A binder for this site on a nucleotidyltransferase from the Microgenomates group faced a problem of mixed chemistry: exposed nonpolar side chains lay among charges of both signs on a largely helical surface. Covering such a surface means displacing water from greasy and polar groups alike.

The target sequence was: MSDKRKDYRLYLLDIKSSCAKISKYTKGISETNFKKDHKTVDAVIKNLEVIGEAASKILPQIREKTHEIEWGKIVSMRNKLIHEYFDLNVDIVWETVTKDIPALKKQVNQALKK

The starting minibinder, 78 residues in two helices, was: SFSAAVEFAVREFVRTVADIFAAFAAYIRKLRENGEATDERIRKAFELLLRLLRREASNFLEVLEELEELERRRRRRQ

In silico complex, binder last:
Amino acid sequence: MSDKRKDYRLYLLDIKSSCAKISKYTKGISETNFKKDHKTVDAVIKNLEVIGEAASKILPQIREKTHEIEWGKIVSMRNKLIHEYFDLNVDIVWETVTKDIPALKKQVNQALKK
Amino acid sequence: SFSAAVEFAVREFVRTVADIFAAFAAYIRKLRENGEATDERIRKAFELLLRLLRREASNFLEVLEELEELERRRRRRQ
């Protein structure tokens, strides 16, 4: 069993890595081309799922210590995506990628510098 | 505190499970209203429901076990 303080940083690194992958997969792509690119959409959704799962494993005490991260927005993002697993709305996925992911990436990087 | 952390984890779990059931119910309703509720689509939706519920339960138990371990170590150090 690993040290719990060390484990939360591993979860933050997972979030950082998945944000970077989403940014890489969607760099320079138009909204129209994103919606037509089913492989890229699927890859983005998988990484959003990784972000949500990693975030859910970070203990409440750690969340209080990492105020750089807007945890309420991550929870809201995750909850919105639950509906997309049943009935995909690519518009919501695109909005998440373009509006939420850049902010989360910055916040996680700031939290990791401590 | 341990009790506050447990309460927070439980509330978050209950909210997430409720969202999963609501999403499933809304999707099934939409399929029925649109005349698209085929056996295949209903089966796939049910399989997804089970997968999401299993994953959330596993994640929740992991969090509770970690909280319990933290509290056990805190008490032994005192």

All structures and changes in binding described here were predicted by computation, and none was measured. Each design was made by swapping binder residues in the template, the best design up to that point.

The first design, E62K+E66K, reversed two charges on the binder's second helix. E62 had formed a salt bridge with target K57 and a hydrogen bond with target Y11, while E66 lay against target L59. The variant's predicted grip on the target loosened. K66 kept its contact and paired with target D7, but K62 now sat beside the positive K57, a repulsion that probably outweighed the gain.

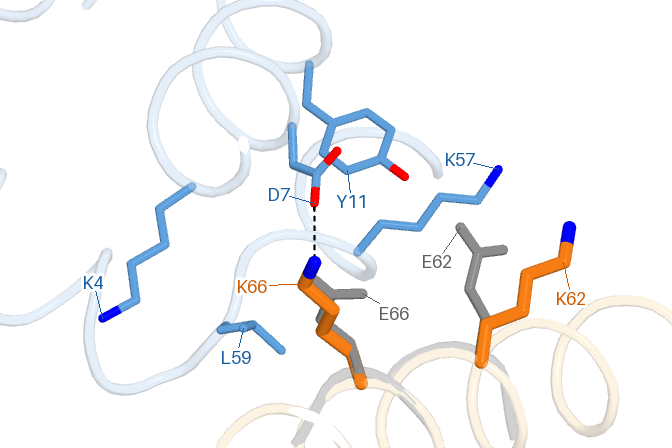
E62K+E66K is shown near target K4, D7, Y11, K57 and L59, with old side chains gray, new ones orange and target residues blue. Only one of the repeated predictions is pictured each time, with dashes for its possible hydrogen bonds; a bond that most other predictions lack is treated as absent in the text.

In R15S+F21D+E66A+L67S, R15 had grazed target N79, F21 had no lasting partner, and E66 and L67 had rested on target L59. Together these swaps weakened predicted binding. A66 still met L59, whereas S67 only brushed it and target Q61. Lost packing or an aspartate unsettling the binder's fold could have been responsible, but the effects were not separable.

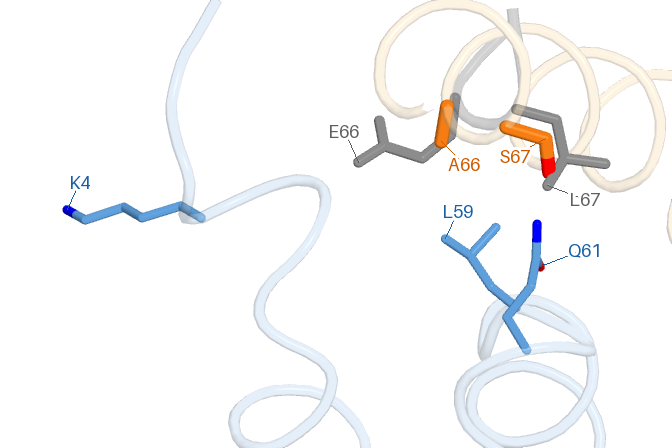
E66A and L67S are shown with target K4, L59 and Q61.

Y27R+L48T replaced a tyrosine lying against target F86 and D87 and a leucine against target Y85 and F86. Set against the template, the variant was predicted to bind tighter, and it became the new template. Both positions kept their packing, and R27 added a salt bridge to D87 and a hydrogen bond to the F86 backbone. Arginine's long stem and charged tip plausibly suited this aromatic and acidic pair, although T48 may also have contributed.

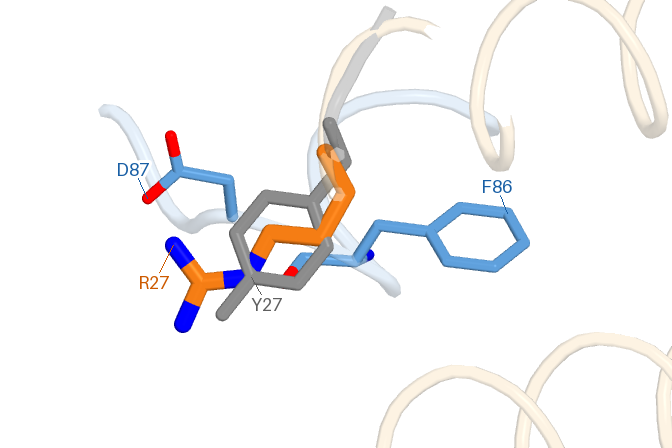
Y27R is shown beside target F86 and D87.

E66G removed a side chain that leaned on target L59. The modelled grip neither tightened nor loosened, and the swap was not kept. G66 only skimmed target K4 and L59, while binder L70 gained contact with target Q61, suggesting that the glutamate was dispensable.

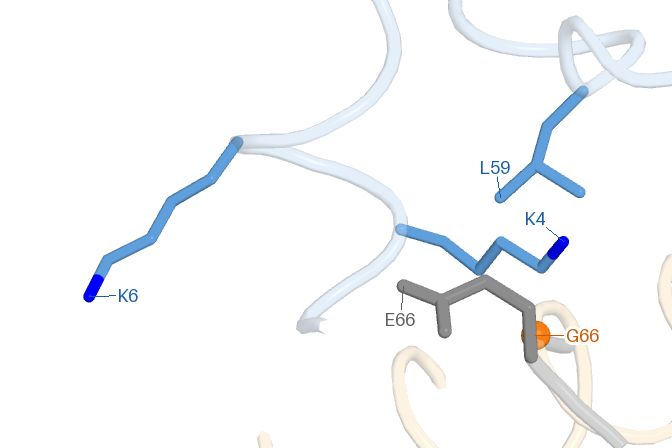
E66G is shown with target K4, K6 and L59.

A5S+E66A altered residues resting on target P60 and L59, respectively. The pair left predicted binding about as it was. S5 exchanged the proline contact for a hydrogen bond to target Q61, perhaps an even trade, and A66 still reached L59.

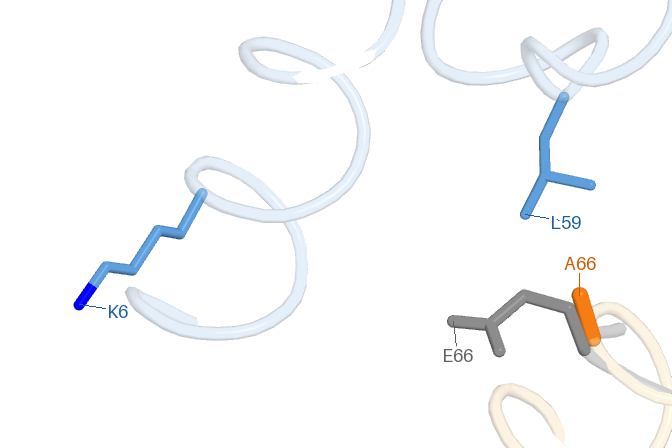
E66A is shown near target K6 and L59.

N34R changed a first-helix residue that had no persistent contact with the target. Compared with the template, this variant was predicted to bind more weakly. The arginine found no partner either, so the contacts did not explain the loss.

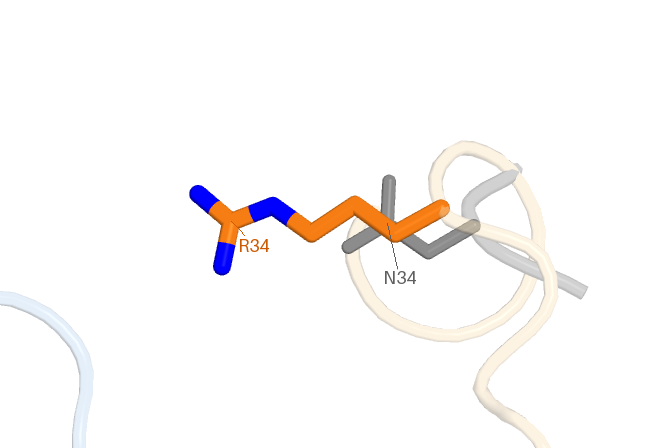
N34R is shown with no target residue near enough to draw.

A23V+F24W enlarged an alanine that touched target H83 and F86 and a phenylalanine that also met F86. The predicted grip loosened greatly. Both kept their partners and V23 also reached target I82, while the salt bridge from binder K30 to target D87 gave way to one from binder K44. Extra bulk may have shifted a closely fitted patch, though neither swap could be blamed alone.

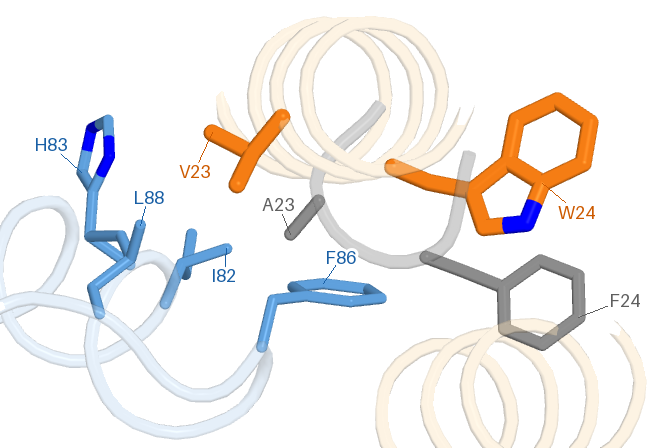
A23V+F24W is shown among target I82, H83, F86 and L88.

E12D+E62I changed the glutamates that paired with target R63 and K57, the latter also bonding to target Y11. These swaps left computed binding essentially unchanged. D12 bridged to target R78 instead, the new isoleucine lay along K57 without the polar bonds, and binder I20 gained target F86. The charge at position 62 thus seemed replaceable by nonpolar contact, at least in this combination.

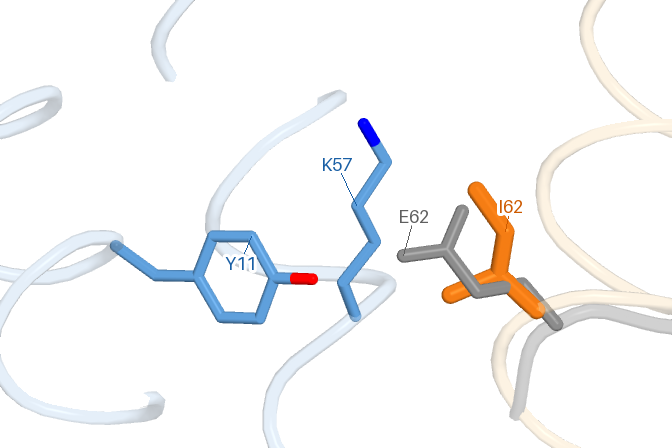
E62I is shown with target Y11 and K57.

F8W+R77N replaced a ring seated on target P60 and an arginine with no regular target contact. Variant and template were predicted to bind about equally. W8 spread across target L59, P60 and R63, but binder A5 lost P60 and binder E12 lost its bridge to R63, which may have cancelled the benefit.

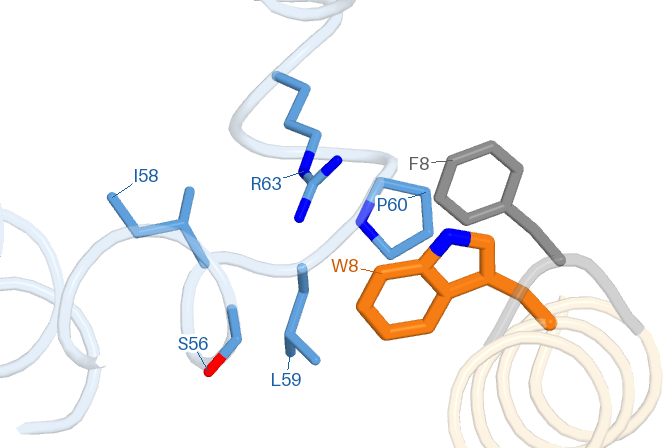
F8W is shown with target S56, I58, L59, P60 and R63.

L70F put an aromatic ring where leucine had touched target L59. The predicted grip tightened, and the swap joined the template. F70 covered both L59 and target Q61, its broad, flat face probably fitting this surface better than a branched side chain.

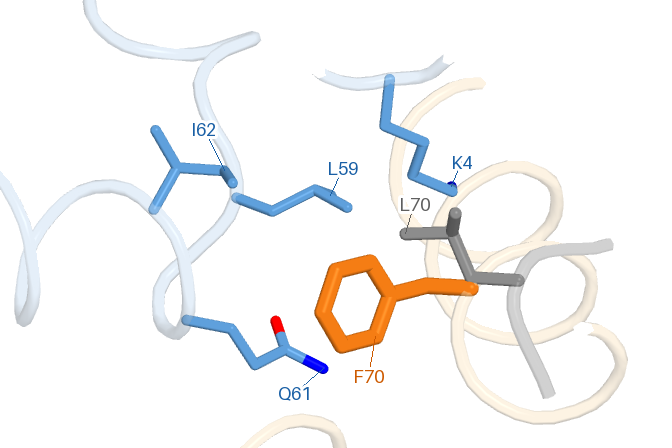
L70F is shown with target K4, L59, Q61 and I62.

A5L lengthened the small side chain that sat against target P60. This swap weakened modelled binding. L5 still met the proline, but binder F70 lost target L59, suggesting that bulk on the first helix disturbed packing by the second.

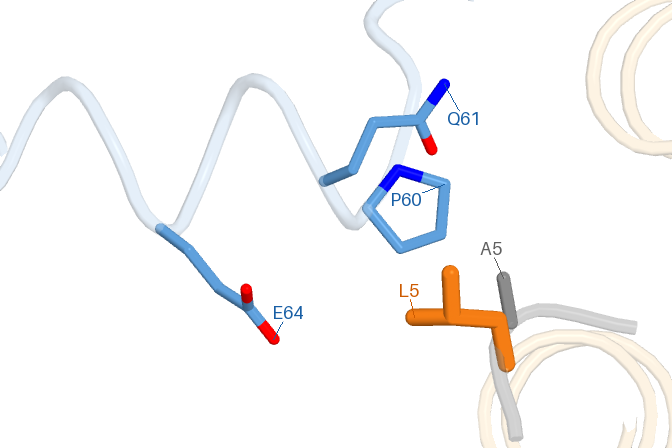
A5L is shown near target P60, Q61 and E64.

F70E exchanged the ring lying over target L59 and Q61 for a carboxylate. Relative to the template, the variant was expected to bind more weakly. E70 formed a hydrogen bond with Q61 but gave up the packing, and a bond competing with water was probably poor compensation.

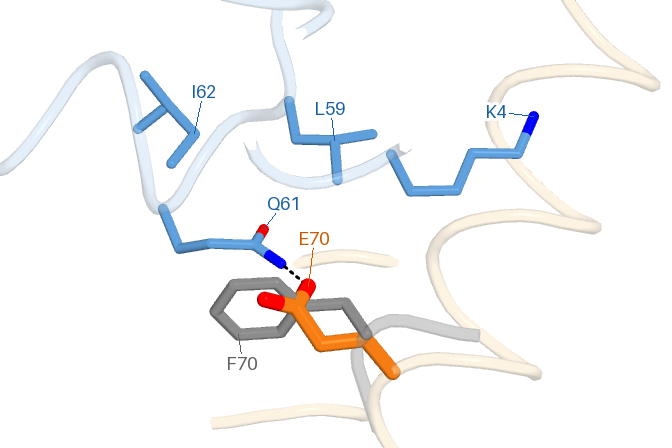
F70E is shown with target K4, L59, Q61 and I62.

In L49F+F60L+E66G+L67S, L49 had touched target F86, F60 had no stable partner, and E66 and L67 had met target L59. The computed grip was neither tighter nor looser. F49 stayed on F86, S67 hydrogen-bonded to target Q61, and binder T16 and D19 bonded to target N79. These gains may have been offset as packing on L59 dwindled, binder R55 stopped resting on target E49, and binder E56 approached the similarly charged target E53.

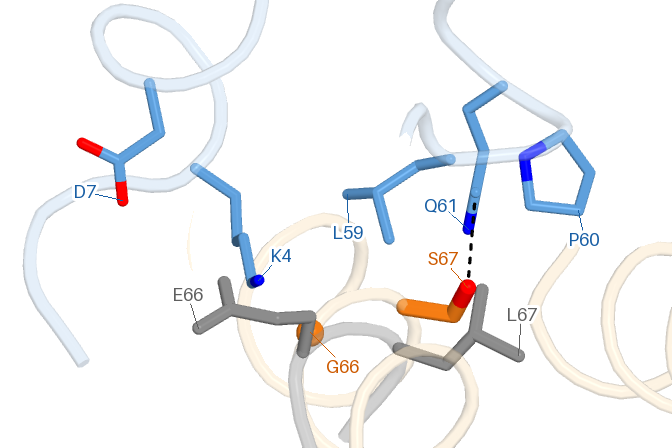
L67S and E66G are shown with target K4, D7, L59, P60 and Q61.

F8A+D19A+E66G+L67I changed the ring on target P60, an aspartate grazing target N79 and I82, and two residues on target L59. The combination strengthened predicted binding and became the template. A8 retained P60, A19 settled against N79, and I67 met target P60 and Q61, with a backbone hydrogen bond to the latter. Binder A5 also reached Q61, binder E12 touched target V75, and binder T16 bonded to N79. Smaller side chains may have let the helices seat more closely, but no single swap could be credited.

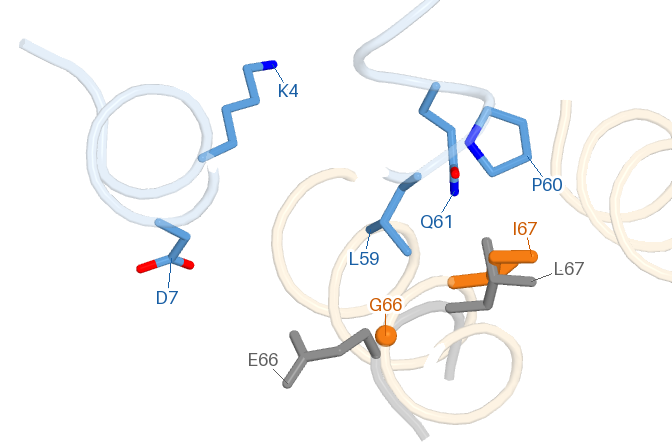
L67I and E66G are shown with target K4, D7, L59, P60 and Q61.

A5D+A8T+E12V+E56R replaced both alanines on target P60 and the glutamates paired with target R63 and R78. Against the template, the variant was predicted to bind far more weakly. It could not be placed reliably on the target, so its contacts were unknown. Removing acidic partners from the arginines, and putting a positive charge where R78 had found a negative one, offered a plausible but unconfirmed cause.

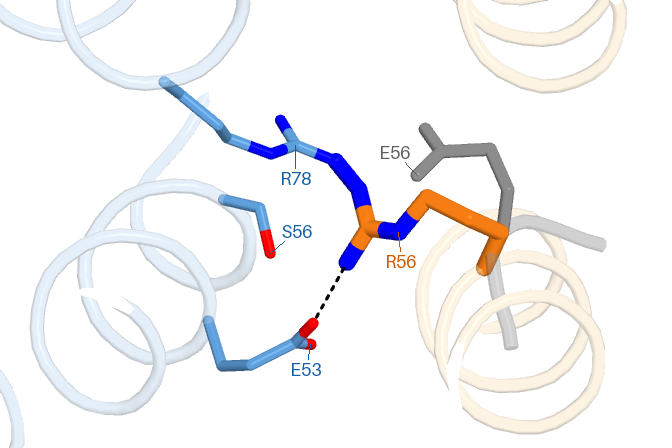
E56R is shown with target E53, S56 and R78.

In A23V+K30E+G66K+I67R, A23 had fitted against target H83 and F86, K30 had paired with target D87, G66 had skimmed target L59, and I67 had covered target P60 and Q61. The predicted grip loosened sharply. V23 added target I82 and K66 bonded to target Y11, but E30 lost the bridge, R67 scarcely reached Q61, and binder A5 and A8 left P60. Disruption at both ends of the interface probably contributed.

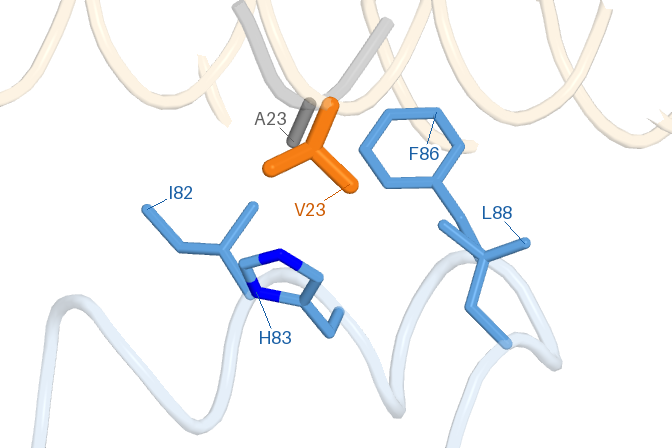
A23V is shown among target I82, H83, F86 and L88.

A5Y+T16S+K30N+I67L altered A5 and I67, both on target P60 and Q61, along with the hydrogen bond partner of target N79 and a salt bridge partner of target D87. These swaps greatly weakened predicted binding. Y5 added a hydrogen bond to target E64, S16 kept N79, and L67 lay on target L59 and P60. However, neither N30 nor binder R27 bridged to D87, binder A8 lost P60, and binder L49 lost target F86. The lost charge pairs and the bulk at position 5 were both plausible causes.

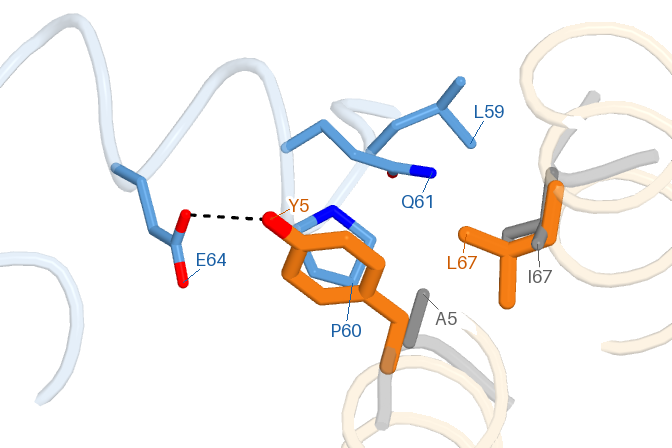
I67L and A5Y are shown with target L59, P60, Q61 and E64.

The best design overall carried F8A+D19A+Y27R+L48T+E66G+L67I+L70F. It was predicted to bind far better than the starting design, with a confidently modelled interface.

Its sequence was: SFSAAVEAAVREFVRTVAAIFAAFAARIRKLRENGEATDERIRKAFETLLRLLRREASNFLEVLEGIEEFERRRRRRQ

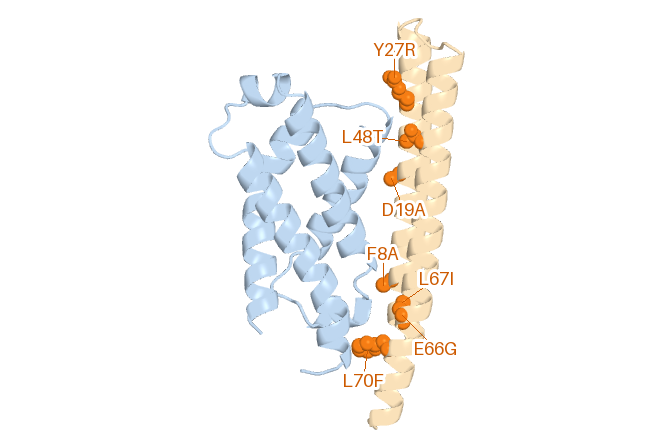
The whole final complex is shown with the target pale blue, the binder pale orange and the side chains that differ from the start as orange spheres.

Taken together, the predictions favored two packed patches joined by complementary polar groups. Around target I82, H83, Y85 and F86, the binder supplied nonpolar I20, F24, L49 and L52, a small A23 and T48, with positive R27 and K30 facing target D87. Around target L59, P60 and Q61, the preferred arrangement was alanine at binder positions 5 and 8, isoleucine at 67 and an aromatic ring at 70, the only gain traced to a single swap. Position 66 needed no side chain. Between the patches, binder E12, E56 and E62 met target R63, R78 and K57, binder R51 and R55 met the acidic patch of target E49 and E53, and binder T16 and N59 supplied hydrogen bonds.

The predictions disfavored bulk at binder position 5, a carboxylate at 70 and, for unclear reasons, arginine at 34. On the less direct evidence of combined swaps, they also disfavored enlarging 23 and 24, removing the positive charge at 30, and placing positive residues at 56 or 62. Added contacts were no guarantee of better predicted binding, especially when existing ones were lost in exchange.